Nanobody mutations against a bacterial phosphoesterase

The target is a bacterial phosphoesterase: MKRIGLLSDTHSYWDDRYALHFKDCDEIWHAGDVGDMSIIRRLLEVAPTVRAVAGNIDHGEVRRKCPEMMAFEVEGVRVLMTHIGGYPGKYSTGIKQLLRENGTRLMISGHSHILRVKYDHELELLHINPGAAGVHGWQQVRTLVRFTLDHGAPRDLEVIELSKNYTQR

The starting nanobody, numbered sequentially along its chain: EVQLVESGGGLVQPGGSLTLSCAASGSTSGIELYAWYRQAPGKKRELVAGITKEGRRLYMDSVKGRFTISRDNAKNSVYLQMNSLRAEDTAVYYCAAYTYSPKDETYWGQGTLVTVSS

Predicted structure:
Amino acid sequence: MKRIGLLSDTHSYWDDRYALHFKDCDEIWHAGDVGDMSIIRRLLEVAPTVRAVAGNIDHGEVRRKCPEMMAFEVEGVRVLMTHIGGYPGKYSTGIKQLLRENGTRLMISGHSHILRVKYDHELELLHINPGAAGVHGWQQVRTLVRFTLDHGAPRDLEVIELSKNYTQR
Amino acid sequence: EVQLVESGGGLVQPGGSLTLSCAASGSTSGIELYAWYRQAPGKKRELVAGITKEGRRLYMDSVKGRFTISRDNAKNSVYLQMNSLRAEDTAVYYCAAYTYSPKDETYWGQGTLVTVSS
Repeated sequence: MKRIGLLSDTHSYWDDRYALHFKDCDEIWHAGDVGDMSIIRRLLEVAPTVRAVAGNIDHGEVRRKCPEMMAFEVEGVRVLMTHIGGYPGKYSTGIKQLLRENGTRLMISGHSHILRVKYDHELELLHINPGAAGVHGWQQVRTLVRFTLDHGAPRDLEVIELSKNYTQR
Repeated sequence: EVQLVESGGGLVQPGGSLTLSCAASGSTSGIELYAWYRQAPGKKRELVAGITKEGRRLYMDSVKGRFTISRDNAKNSVYLQMNSLRAEDTAVYYCAAYTYSPKDETYWGQGTLVTVSS
């Protein structure tokens, strides 16, 4: 089994609560719009494996080191992660066929800053957008997601809302 | 309708390089995405790399930094440059092309064998 911390859309903003909530995770996945490579370097201090894709605002070092789309397998779960990929019922062009032909069971995207978890019954896969972890954008609830991958299935999905009062100590 | 022909496979030593090519013919203007897949004996077929019409690139995590996908629109061709090859890269490599209109279709090549061995 593998414990996964999932976040997106940090836009160069680091929050110590990323480390707090992901400290027992085996892997951390960042679904894009990282902003500054320091975000990824800080996440590597928290978990031994960090996977990240570049989003639409990413450039420079982030763009050079993070692919726009990534495919991988963890605990028998085939994953596709891309910042702008769409969602069940409205995938980006070409993504639906790619998900089908790869046998993808877990699709991760970001971009909208809106937390969404939806099962696609046609493709038999779960889609997760973790929402925005950073402070960029209007009147958004900031969120992180945690879940477990075990014996070919995601389990125990948790949504963590980040309150505004944390930095007041 | 789209036809795909792969070439460039062969026997190579660990650490070596190969370039795979996939030539597309037929109704190629509708192709939204090209992908390379591979299948080793006794294993499920797995996605290796992809490239969209707009040039967005996808890589399987284990090949990132070693493999590069590119396309040449004038030749209706897609390429997979494979560097730093390892024994676990041994597989039949398949080119795929995805169309979306009027109906979603996937077209496959016949495959080209890559063997990485001393």

Every structure and every verdict on binding here comes from prediction, and nothing has been measured.

1. What does L33A do in the binder's CDR1? The mutant is far inferior to the starting design by the score. L33 rests against G94 and L98 in a target helix, and with alanine in its place the binder has no reliably predicted pose. Leucine can reach across the space beside a glycine to meet another nonpolar side chain, and in this design that contact seems to help seat the binder.

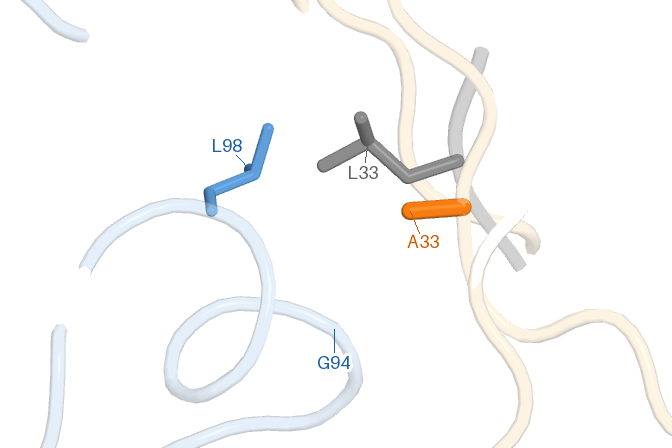
L33A beside target G94 and L98, with the old side chain in gray, the new one in orange and target residues in blue. Here and below, any dashes link polar atoms that lie close in one sampled model; a bond that most other predictions lack is treated as absent in the text.

2. How does the charge reversal R57E fare in CDR2? It scores as inferior to the start, which remains the running best. Arginine and glutamate both only graze target E68 and M69, so the contacts do not explain the drop. One plausible cause is electrostatic, since a positive charge near the acidic target E68 becomes a negative one.

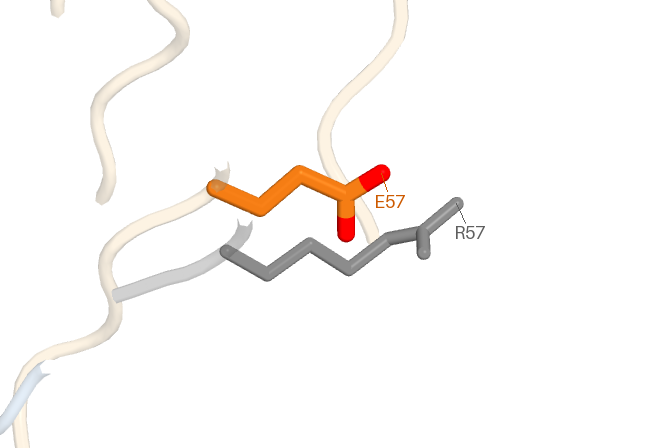
R57E, with no target residue close enough to be drawn.

3. What comes of R57T+Y98R, in CDR2 and CDR3? By the score, the pair is far inferior. Binder Y98 lies against target Q97, L98 and E101, whereas arginine engages only E101, forming a salt bridge. T57 just brushes target M69. The pose shifts: binder L33 and Y37 gain contacts on the helix, but E32 leaves target T93, and R45 loses its bonds to target R78 and E101. This mutant alone cannot divide the blame between its mutations.

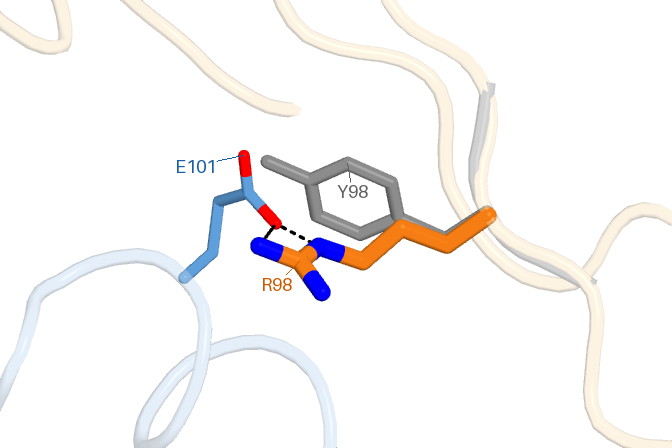
Y98R beside target E101, with the old binder laid onto the new pose.

4. What happens with R56H in CDR2? The result is far inferior by the score. Binder R56 lies along target E68 and M69 and hydrogen bonds to target T82 and the backbone of I84. With histidine, no dependable pose emerges. The shorter, mostly neutral ring probably cannot replace arginine's reach and hydrogen bond donors.

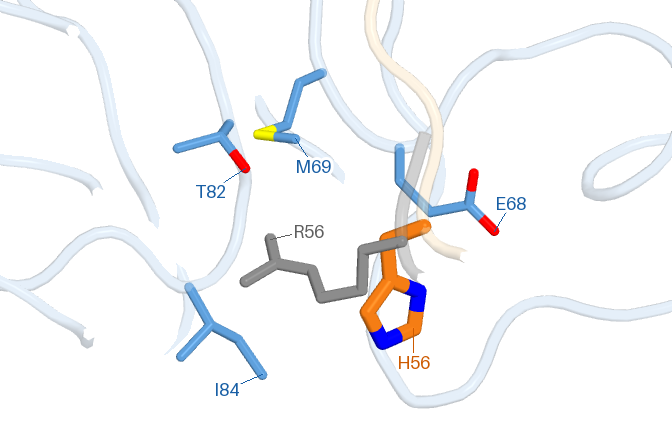
R56H among target E68, M69, T82 and I84.

5. How does L58K+Y100M, in CDR2 and CDR3, compare? The score rates it far inferior to the running best. Binder L58 sits against target M69 and L80, and Y100 against target T93, but the mutant cannot be placed with confidence. A charged lysine beside those nonpolar neighbours of position 58 is a likely cost, although neither mutation is tested alone.

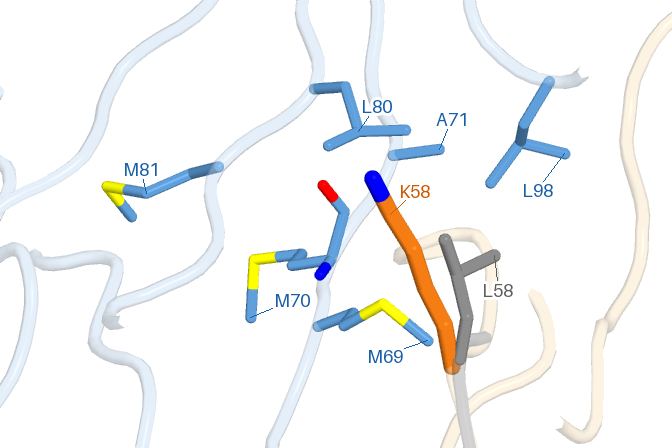
L58K near target M69, L80 and L98, with the mutant laid onto the earlier design's pose.

6. What is the effect of Y100K in CDR3? This mutant is superior by the score and becomes the running best, so Y100K is carried forward. The tyrosine leans on target T93, while the lysine finds no lasting partner, and binder L47 also loses a backbone hydrogen bond to target N102. These losses do not explain the gain, though lysine is generally comfortable facing solvent.

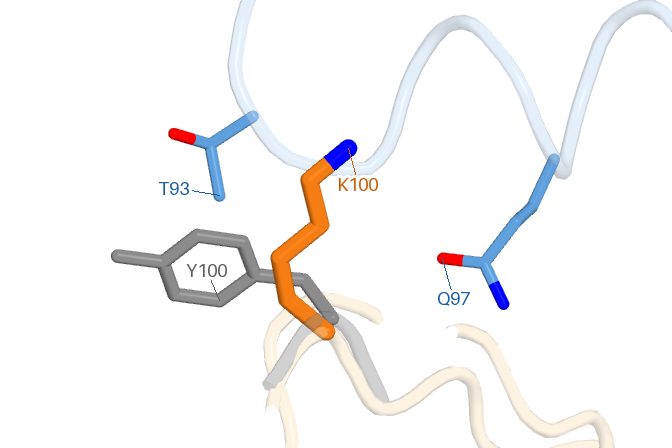
Y100K beside target T93 and Q97.

7. What does L33H do in CDR1? It proves far inferior to the running best by the score. Leucine's fit against target G94 and L98 gives way to a complex with no trustworthy pose. A rigid, polar ring presumably suits this nonpolar patch of helix less well than leucine does.

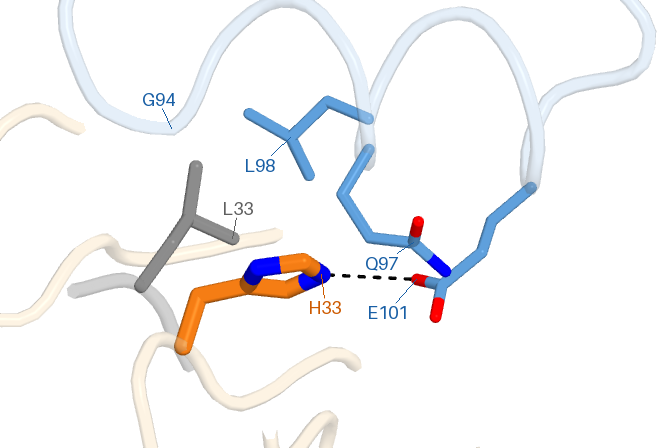
L33H near target G94, Q97, L98 and E101.

8. How does R57T fare as a single mutation? Its score is far inferior. In the running best, binder R57 makes backbone hydrogen bonds with target E68 and M69, whereas threonine only skims them. The bond between binder L47 and target N102 returns without making up the difference. Because the lost bonds involve the main chain, the arginine side chain may act indirectly, drawing CDR2 toward the acidic target E68.

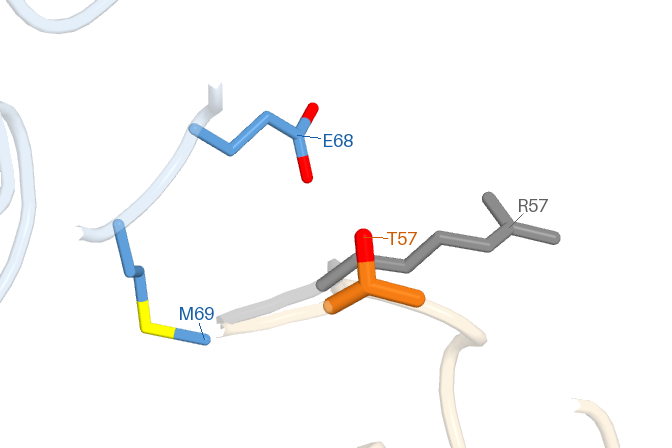
R57T beside target E68 and M69.

9. What follows from E32N in CDR1? The score is about level, and the running best keeps E32. Both side chains rest on target T93, and the mutant regains the backbone hydrogen bond between binder L47 and target N102. The contact with T93 appears to need neither glutamate's charge nor its full length.

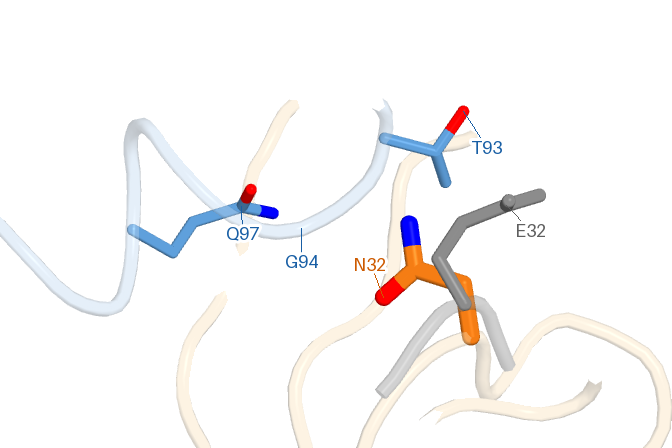
E32N near target T93, G94 and Q97.

10. Where does R57M place the design? It comes out inferior by the score. Methionine is long and flexible like arginine, yet the backbone hydrogen bonds with target E68 and M69 fade to a light touch, while binder L47 regains its bond to target N102. Glutamate, threonine and methionine all fall short here, which suggests that arginine's charged tip matters.

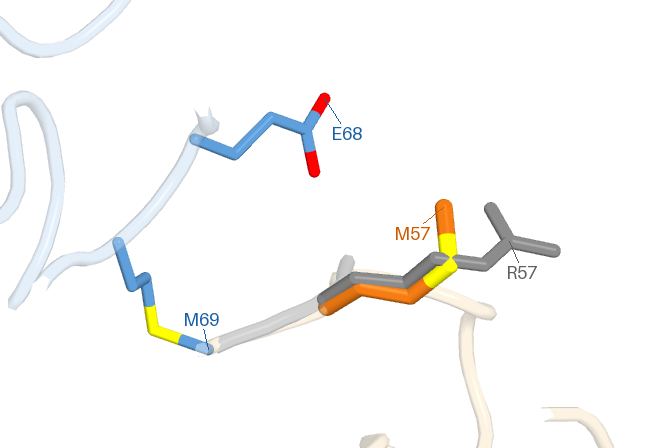
R57M beside target E68 and M69.

11. What does Y98Q change in CDR3? The mutant is inferior to the running best by the score. Tyrosine spans target Q97, L98 and E101, but glutamine holds on to Q97 alone. Binder R56 and R57 also lose contacts with target M69, although L47 recovers its bond to target N102. As arginine also covers less of the helix, a broad aromatic ring seems the better match for this surface.

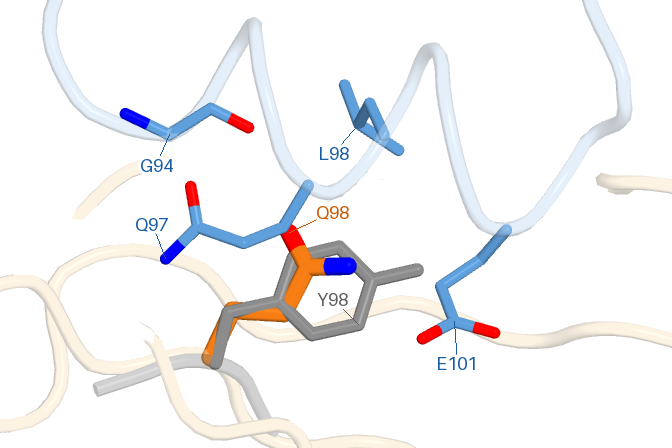
Y98Q against target G94, Q97, L98 and E101.

12. How does E105G fare in CDR3? By the score it is superior, and the running best now carries Y100K+E105G. Binder E105 makes a backbone hydrogen bond with target Q97, which glycine only grazes in this model, so the contacts offer no clear reason. Glycine may let the loop relax, or it may help to remove a negative charge from the vicinity of target E101.

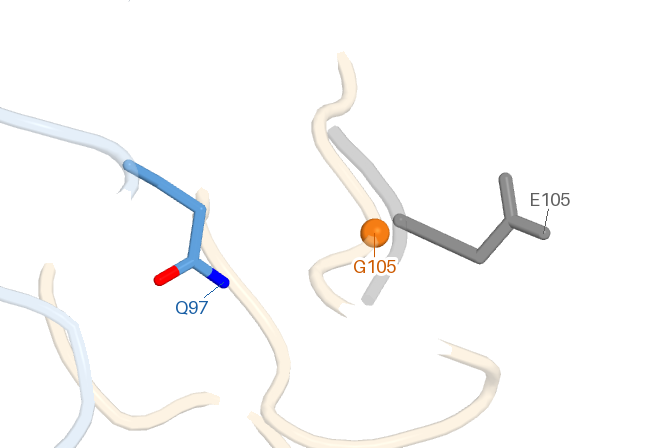
E105G beside target Q97.

13. What comes of R56Y+T99W, in CDR2 and CDR3? The pair scores as far inferior. Y56 still meets target E68 but gives up M69 and the hydrogen bonds to T82 and I84. W99 keeps the backbone hydrogen bond that threonine makes with target Q97. Binder L33 and T106 also lose their packing against target G94 and E101, respectively. The loss of R56 is the likelier cause, given R56H, but a cost from the bulky tryptophan cannot be excluded.

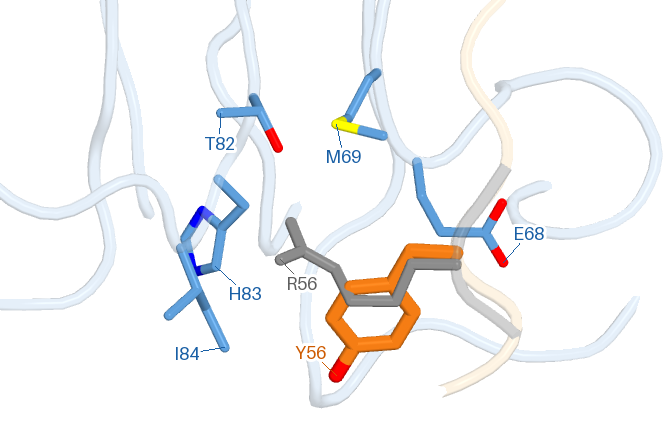
R56Y among target E68, M69, T82, H83 and I84.

14. What is the effect of Y34M+S101G, in CDR1 and CDR3? The score is essentially unchanged, and neither mutation is kept. Neither binder position is in steady contact with the target, before or after, which may explain the tolerance. Nearby, target Q97 trades a hydrogen bond with binder T99 for one with T106, and binder W108 loses its contact with target E101.

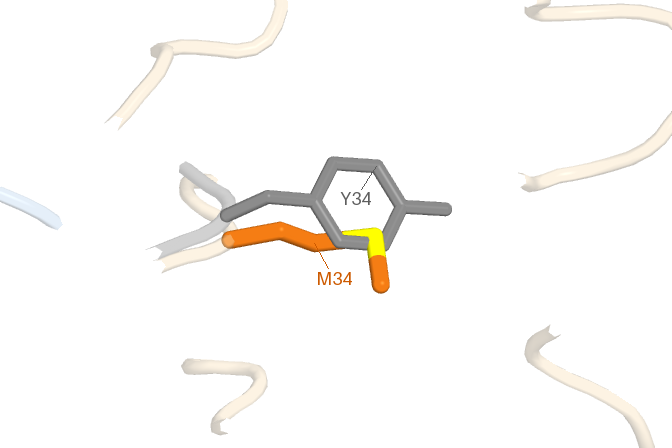
Y34M, with no target residue near enough to be shown.

15. What does L33A do alongside Y100K+E105G? It is inferior to the running best by the score, a smaller drop than it causes in the starting design. Alanine loses target L98 and scarcely reaches G94. New contacts appear between binder E54 and target T93, binder R56 and target I84, and binder T106 and target E101. These may cushion the loss, so the value of L33 seems to depend on the rest of the binder.

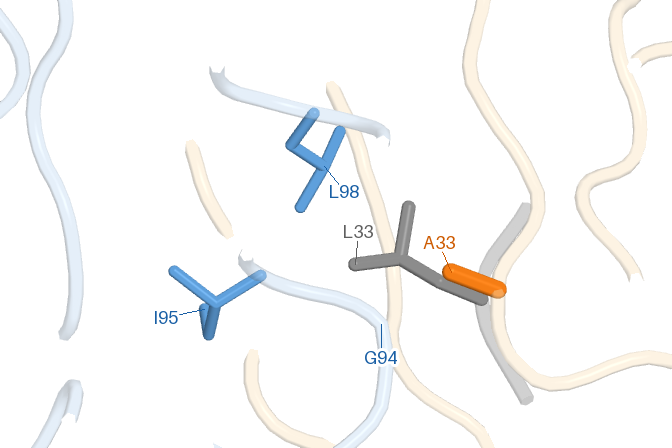
L33A near target G94, I95 and L98.

16. How does R56G+Y59V, both in CDR2, compare? The score puts it far inferior. G56 loses the hydrogen bonds to target T82 and I84 and hardly meets E68 and M69. V59 preserves tyrosine's main-chain pairing with target M69 and A71 and touches target P67, which binder K64 leaves. Binder R57 and L58 gain contacts with target E68 and L98, respectively. With the pairing intact, the missing arginine is the stronger suspect, though Y59V is not tested alone.

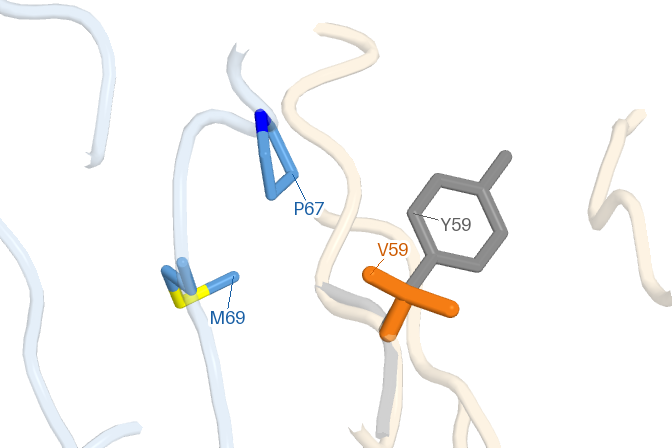
Y59V beside target P67 and M69.

17. What happens with R56M? This mutant is far inferior by the score. Methionine lies along target E68 and M69 as arginine does, but cannot donate the hydrogen bonds to target T82 and I84. Binder R45 also loses its backbone bond to target R78, and W108 its contact with target E101. Since the local packing survives, arginine's charged, hydrogen-bonding end is probably what position 56 needs.

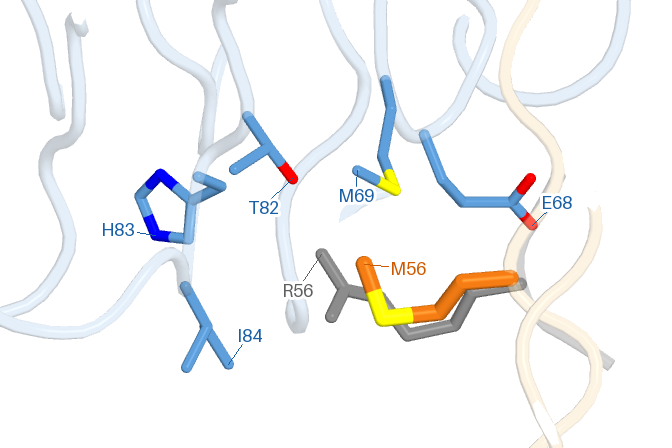
R56M among target E68, M69, T82, H83 and I84.

18. What comes of L33A+L58A, in CDR1 and CDR2? The pair is superior by the score and becomes the running best. A33 loses target L98 and only brushes G94, while A58 keeps target M69 but leaves L80. Binder Y37 gains target N102, and D104 gains target K96 and a backbone hydrogen bond with R100, although R56 no longer rests on target M69. L33A alone is inferior on this same background, so L58A makes the difference, at least in the presence of A33. The smaller side chains together may let the binder settle differently against the helix.

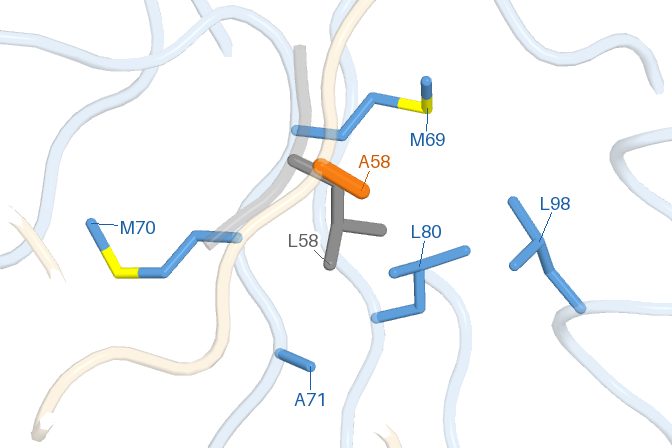
L58A near target M69, A71, L80 and L98.

The overall best carries L33A+L58A+Y100K+E105G, has a confidently predicted interface and is far superior to the start by the score: EVQLVESGGGLVQPGGSLTLSCAASGSTSGIEAYAWYRQAPGKKRELVAGITKEGRRAYMDSVKGRFTISRDNAKNSVYLQMNSLRAEDTAVYYCAAYTKSPKDGTYWGQGTLVTVSS

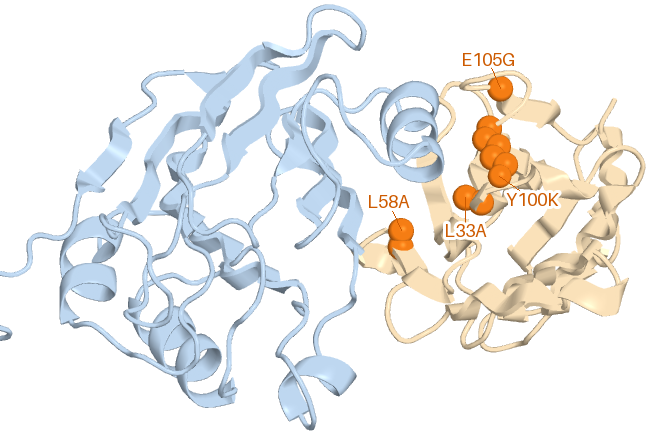
The whole final complex, with the target in pale blue, the binder in pale orange and the side chains that differ from the start as orange spheres.

What does this target want from a binder? The predictions most clearly favor arginine at binder position 56, where it hydrogen bonds to target T82 and I84, and at position 57, beside target E68. The main chain of binder residues 57, 59 and 61 pairs with the target strand at M69 and A71, and the pairing at 59 survives with either tyrosine or valine. On the target helix, the predictions favor an aromatic binder Y98 across target Q97, L98 and E101.

The framework shares the modelled interface, although no mutant tests it. Binder R45 and D61 form salt bridges with target E101 and R51, respectively, while binder Y37, L47 and W108 lie against the helix.

Elsewhere the predictions favor lysine over tyrosine at binder position 100, glycine over glutamate at 105, and alanine at 33 and 58 together, while position 32 accepts glutamate or asparagine. They argue against replacing binder R56, R57 or Y98, putting histidine at 33 or shrinking L33 on its own, and, less certainly, against placing a lysine at 58 beside the target's nonpolar M69 and L80.